Designing a nanobody against an AsnC family regulator

The target is an AsnC family transcriptional regulator from Lentibacter, possibly a single domain of it: MSDCVFVQLRCKPGTTYKVAEALLLKELHSELYSTSGEWDLLLKVYVPKGEDVGKFVNERLLDVVGIERSLTTLTFKAF

The starting nanobody, numbered sequentially like the target: EVQLVESGGGLVQAGGSLRLSCVASGIDIEGLNMAWYRQPPGNERDWVATITLDGTYYADSVKGRFTVSRDNAKNTLYLQMNSLEPEDTATYYCWDKYDDIWGQGTLVTVSS

Backbone model:
Amino acid sequence: MSDCVFVQLRCKPGTTYKVAEALLLKELHSELYSTSGEWDLLLKVYVPKGEDVGKFVNERLLDVVGIERSLTTLTFKAF
Amino acid sequence: EVQLVESGGGLVQAGGSLRLSCVASGIDIEGLNMAWYRQPPGNERDWVATITLDGTYYADSVKGRFTVSRDNAKNTLYLQMNSLEPEDTATYYCWDKYDDIWGQGTLVTVSS
Repeated sequence: MSDCVFVQLRCKPGTTYKVAEALLLKELHSELYSTSGEWDLLLKVYVPKGEDVGKFVNERLLDVVGIERSLTTLTFKAF
Repeated sequence: EVQLVESGGGLVQAGGSLRLSCVASGIDIEGLNMAWYRQPPGNERDWVATITLDGTYYADSVKGRFTVSRDNAKNTLYLQMNSLEPEDTATYYCWDKYDDIWGQGTLVTVSS
């Protein structure tokens, strides 16, 4: 069973949509939202069982130009 | 203007160690996603390591031998390379993914 995590991205100004478009090709997220505040994008990610969460996410962000910062938030239980 | 300057490369015997530095100017590297890449002679650039807010990540070929870190006060990214192998011979580059800027590279040669 896959684990659910959230990834928040801060992007270079003016690049958020290009970053979002590049992410569509990475097979990373199940959902992707633009957000207000300190972060520009919010990704909902299902990590395959047995995979290292950090490795799975970061391998898929590796070559995406325009990402300033990323934060992966683990989850424990859905209600 | 953002600039990245790599240093610390050189000739080293197999099994040896080197520490590479990447000094940034024009940008504060604290918290940024930054990476090291390497380009072996006659080959394309390969990813080596990445540092983010939540951790460090490594290519399988260097995991356990290399460590990426940064000193925010010196605005410097480091790559500590241990147990070097001839296959680690390459020009090493640091990369600012935010600005899509590379340094000039520093050559590491590992002799058998």

All structures and binding effects here are computed, not measured.

Round 1 tries L53N/D100N on the starting design, our first template, and predicted binding suffers badly. In the template, L53 in CDR2 rests against target R69, and D100 in CDR3 against target V65. The variant cannot be placed reliably, so its contacts are unknown.

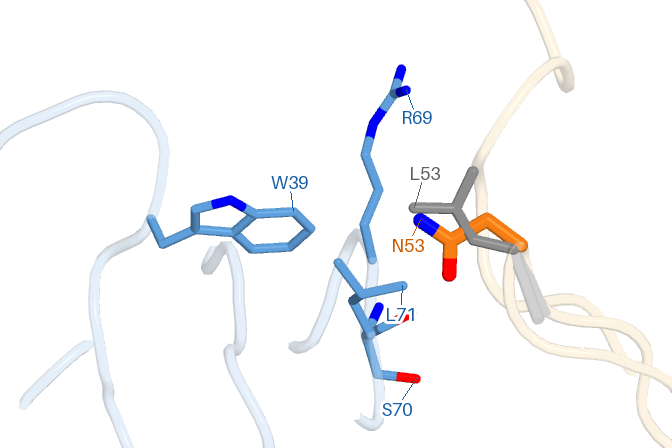
L53N laid onto the template's pose near target R69 and S70, with the old side chain gray, the new one orange and target residues blue. These views use one predicted model apiece and draw its polar contacts as dashes; the text follows the consensus of the predictions, so the two can differ.

The D54E/K97R/Y98T variant in round 2 loses predicted strength against the template. Binder D54 originally hydrogen bonds to target T72, K97 to the backbone at L61, L62 and G66, and Y98 lies against K12, P13 and E68. No dependable pose shows what their replacements do.

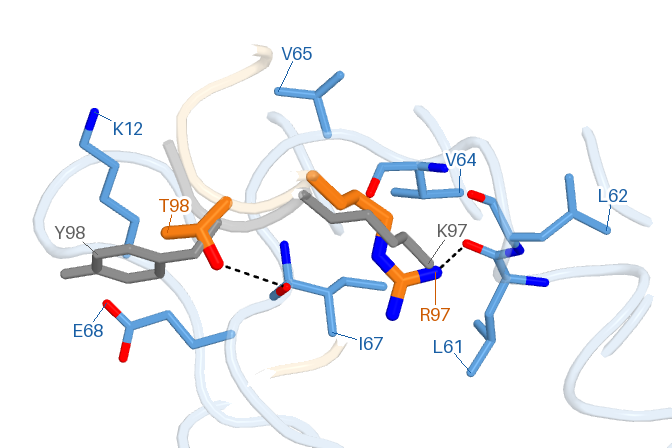
K97R/Y98T near target K12, L61, L62 and E68.

When round 3 introduces G31D/L53N, the modelled complex is much weaker. G31 in CDR1 only grazes target E68 and R69, so aspartate would bring a negative charge near both an acid and a base. The pose is too uncertain to explain the loss.

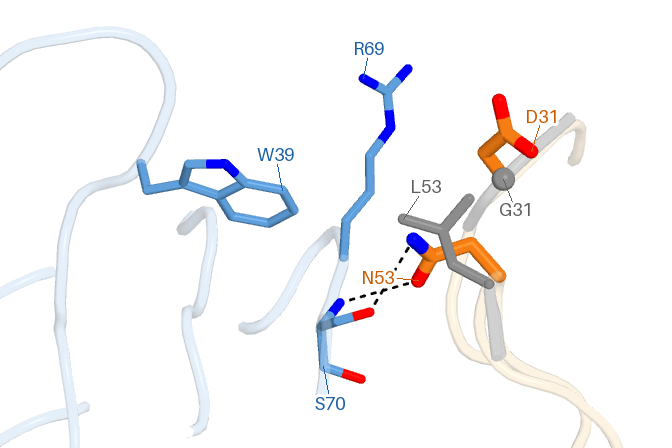
G31D/L53N beside target W39, R69 and S70.

In a word, the prediction for round 4, L32F/N33D/L53W/D99A, is neutral. Binder W53 reaches target L71 as well as R69, and D33 preserves the hydrogen bonds to E68 and S70. But F32 loses touch with R69, and hydrogen bonds from binder D54, Y57 and K97 disappear, so gains and losses may cancel. Position 99 hardly meets the target either way. The template stays.

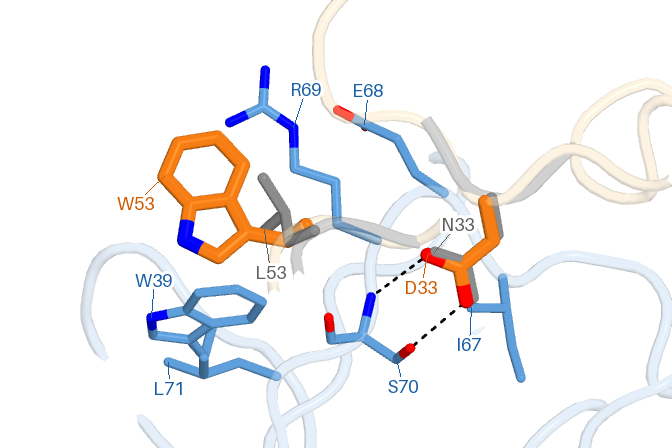
N33D/L53W along target I67 to L71.

Round 5, G31D/M34L/K97R/Y98T, outperforms the template in the predictions. Binder D31 now packs against target R69. R97 keeps the backbone hydrogen bonds while shifting its packing from target L62 to V64 and I67. The smaller T98 gives up P13 but hydrogen bonds to the backbone of I67. Position 34 makes no lasting contact, and binder Y57 loses its bond to target N58.

K97R and Y98T also appeared in the weaker round 2 variant, so their value seems to depend on the accompanying mutations. All four mutations enter the template.

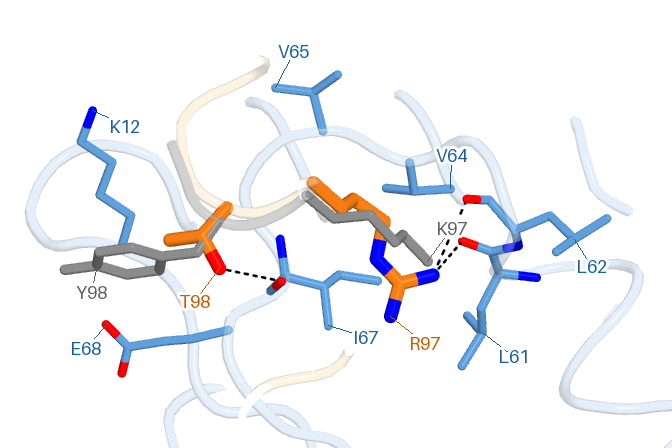
K97R/Y98T among target K12, V64, I67 and E68.

With L32N/Y57T/W95I/R97F in round 6, predicted binding falls sharply. Binder L32 had packed on target E68 and R69, Y57 on G54 and N58, and W95 on D63 and V65. Smaller residues may cover these poorly, and phenylalanine lacks arginine's side-chain hydrogen bond donors, though no trustworthy pose confirms this.

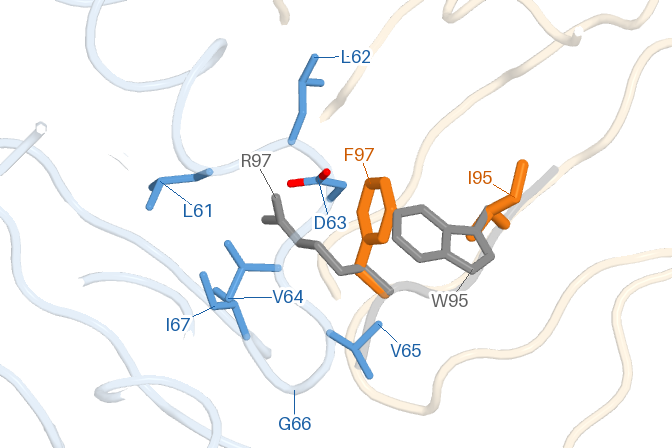
W95I/R97F laid onto the template's pose beside target L61 to I67.

Round 7's D31G/L53F/Y57L/R97Y loses much of the template's predicted strength. It removes the aspartate beside target R69, shrinks the residue facing N58, and puts rings at binder positions 53 and 97. With no settled pose, the cause remains open.

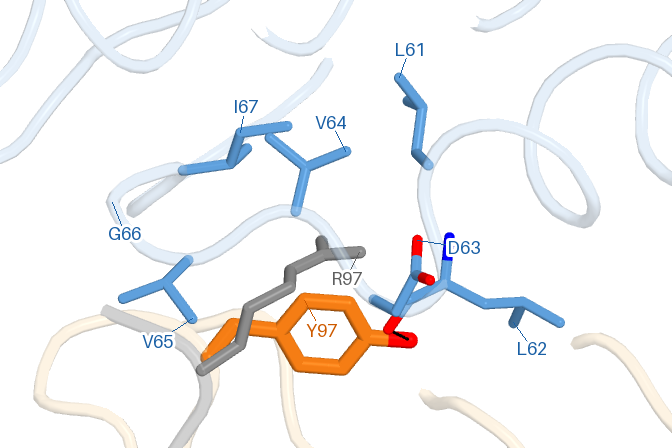
R97Y near target L61, L62, V64 and I67.

Once D54L/Y57F/R97K is introduced in round 8, the computed complex is far weaker. Even without a reliable pose, one cost is likely: leucine cannot make the side-chain hydrogen bonds that binder D54 made to target T72. The other mutations are more conservative but cannot be judged separately.

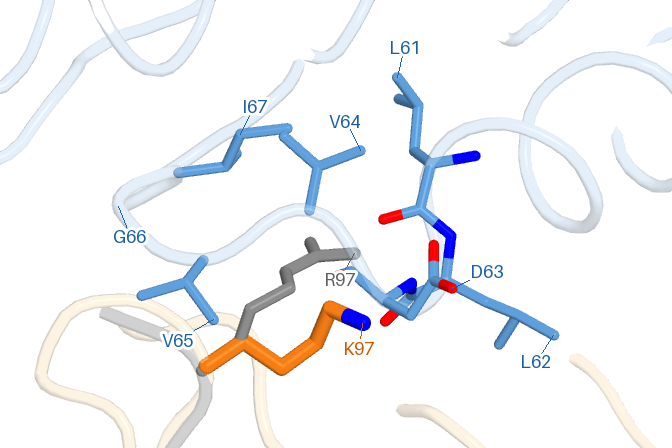
R97K laid onto the template's pose near target L61, L62 and I67.

The forecast for round 9, L32I/L53I/Y57N/R97M, is much worse. The isoleucines change the shapes presented to target R69, asparagine removes the ring over G54 and N58, and methionine offers length without arginine's donors. Again the binder finds no convincing position.

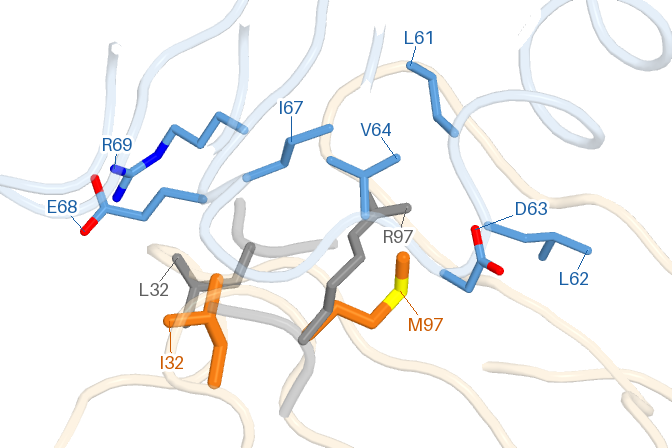
L32I/R97M laid onto the template's pose near target L62, I67 and R69.

Round 10, D31A/L53F, falls far below the template in predicted binding. Both binder positions had touched target R69. Losing the nearby negative charge could matter, but the uncertain pose cannot separate that from the added ring.

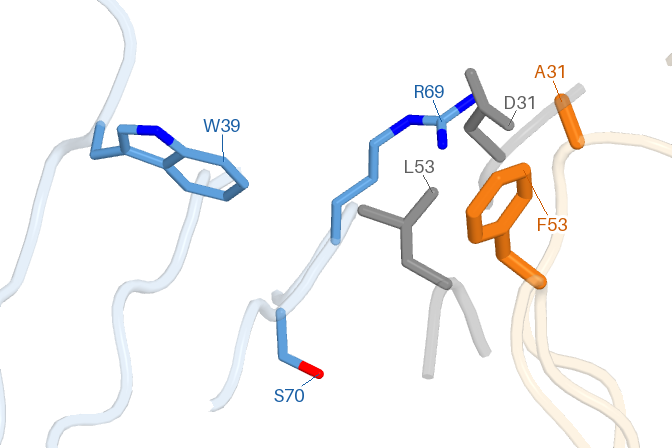
D31A/L53F near target W39, R69 and S70.

With T50L/L53N/D54E in round 11, predicted binding improves. In CDR2, T50 only brushed the target, whereas L50 packs on L62, a natural hydrophobic pairing. N53 stays against target R69 and adds a hydrogen bond to the S70 backbone, which leucine's side chain cannot make. The longer E54 bonds to S70 as well as T72.

Elsewhere, binder D31 forms a salt bridge with target R69 and Y57 regains its bond to N58, while E30 and L32 lose contacts. L53N and D54E were both in earlier losing sets, so context again appears important. This becomes the template.

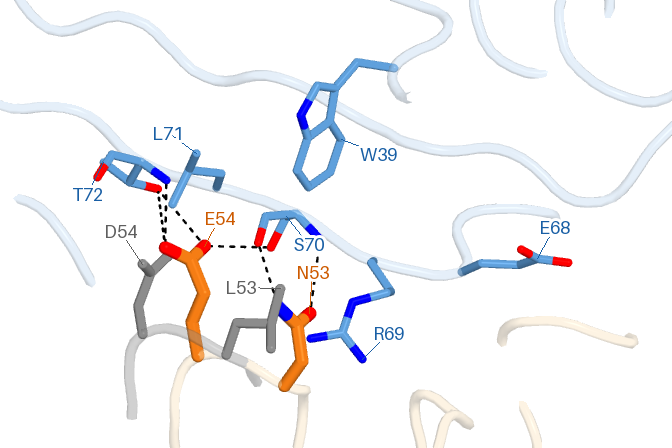
L53N/D54E along target R69 to T72.

The L50I/N53Q variant of round 12 is predicted to be far weaker than that template. Binder I50 touches more of the target helix, at N58, E59 and L62, but Q53 misses the S70 backbone. The hydrogen bonds from binder E54 to target S70 and from Y57 to N58 also vanish. Extra packing apparently cannot make up for these polar contacts.

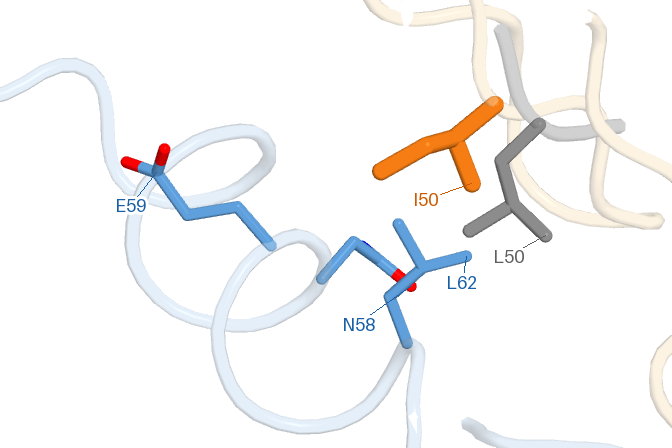
L50I against target N58, E59 and L62.

When round 13 brings in L32Y/N33G, the modelled complex is tighter. Binder Y32 only skims target E68, where L32 had no stable contact, and G33 gives up asparagine's hydrogen bonds to the backbone of I67 and E68. Binder R97 and T98 gain packing on target I67 and K12, respectively. Glycine may give the loops room to settle, but the contacts do not really explain the gain. Both mutations carry forward.

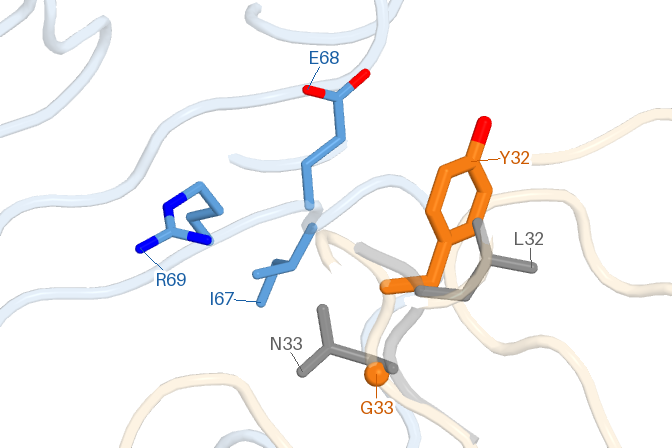
L32Y/N33G near target I67, E68 and R69.

Summed up briefly, round 14's D31Y/L50G is predicted to be far worse. Binder Y31 still lies against target R69 but, being uncharged, cannot form the salt bridge. G50 has no side chain to meet target L62, and new packing there by binder R97 seems insufficient compensation.

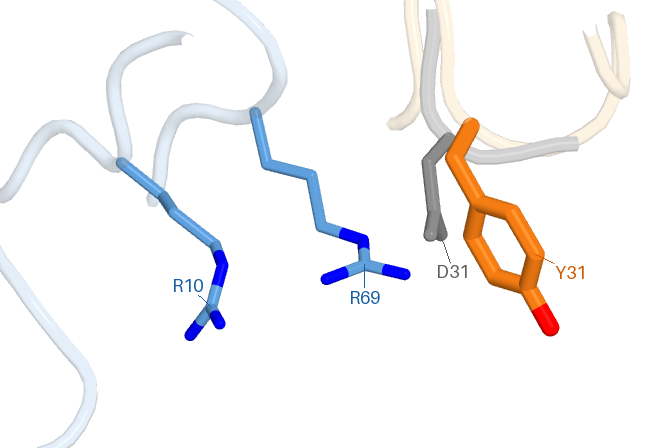
D31Y beside target R10 and R69.

Round 15, D31Y/N53W, underperforms the template in the predictions. The salt bridge to target R69 is again missing, and binder W53 trades the hydrogen bond to S70 for packing on L71. Tryptophan was tolerated in round 4, but there it replaced leucine and had no such bond to lose.

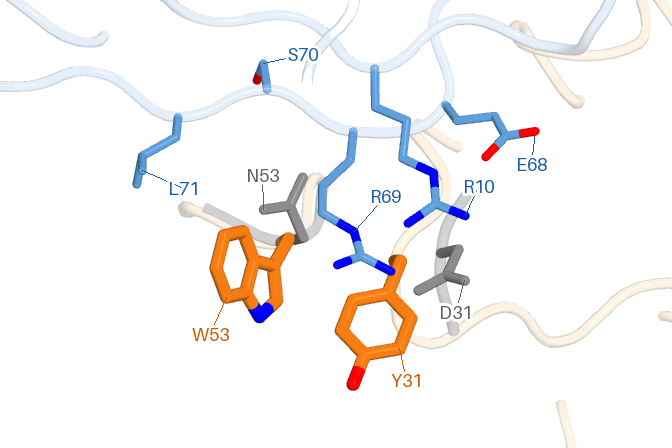
D31Y/N53W near target R69, S70 and L71.

As for Y57R/R97K/D99G in round 16, predicted binding drops steeply. Glycine removes the salt bridge that binder D99 now makes with target K12, and the ring facing N58 is gone too. These are plausible costs, though the variant has no reliable pose.

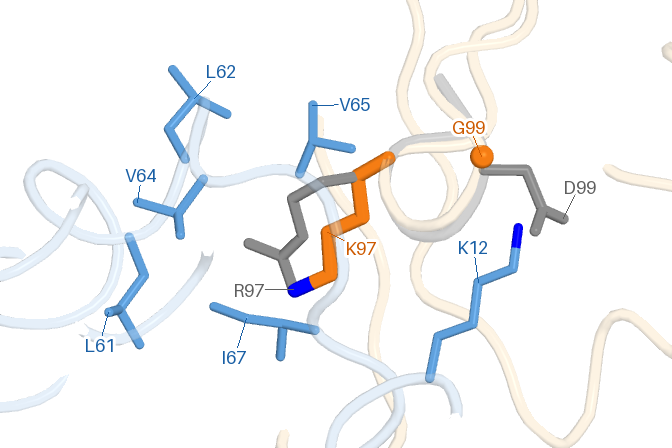
R97K/D99G laid onto the template's pose near target K12, L61 and I67.

Round 17's Y32L/N53L/E54D/T98Y, which restores four starting residues, gives up much of the template's predicted strength. Binder L53 loses the bond to the target's S70 backbone, and the shorter D54 bonds to S70 but no longer T72. Y98 keeps packing on K12 and E68 but loses the bonds to G66 and I67, while position 32 remains marginal. The lost hydrogen bonds are the likeliest explanation.

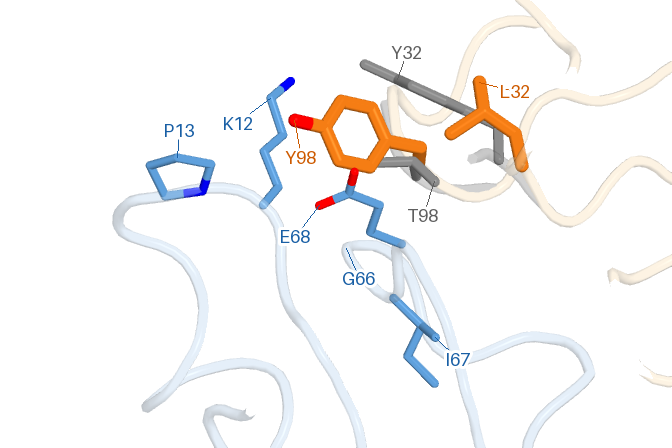
Y32L/T98Y near target K12, G66, I67 and E68.

The best design is the round 13 template, carrying G31D/L32Y/N33G/M34L/T50L/L53N/D54E/K97R/Y98T. It has a confidently modelled interface and is predicted to bind far better than the start: EVQLVESGGGLVQAGGSLRLSCVASGIDIEDYGLAWYRQPPGNERDWVALITNEGTYYADSVKGRFTVSRDNAKNTLYLQMNSLEPEDTATYYCWDRTDDIWGQGTLVTVSS

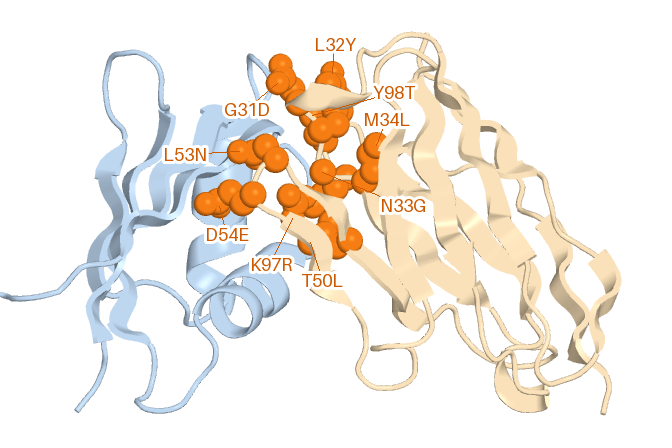
The final complex, with the target pale blue, the binder pale orange and side chains that differ from the start as orange spheres.

For this target, the predictions favor polar side chains that reach its exposed backbone. Binder N53 and E54 serve the strand at S70 and T72, while R97 and T98 hold the stretch from L61 to I67. Acids at binder positions 31, 60 and 99 pair with target R69, K55 and K12. Hydrophobic and aromatic residues supply the packing: binder W47 and L50 on target L62, W95 on D63 and V65, and Y57 on G54 and N58. Tyrosine at binder position 32 with glycine at 33 is favored too, despite little direct contact.

The predictions discourage removing the charge at binder position 31, stripping the side chain from 50, or trading the hydrogen bonds at 53, 54 and 98 for bulk. Every set that replaced Y57 or R97 fared badly, although those two always changed together. No mutation was tried alone, so these preferences apply most safely in combination.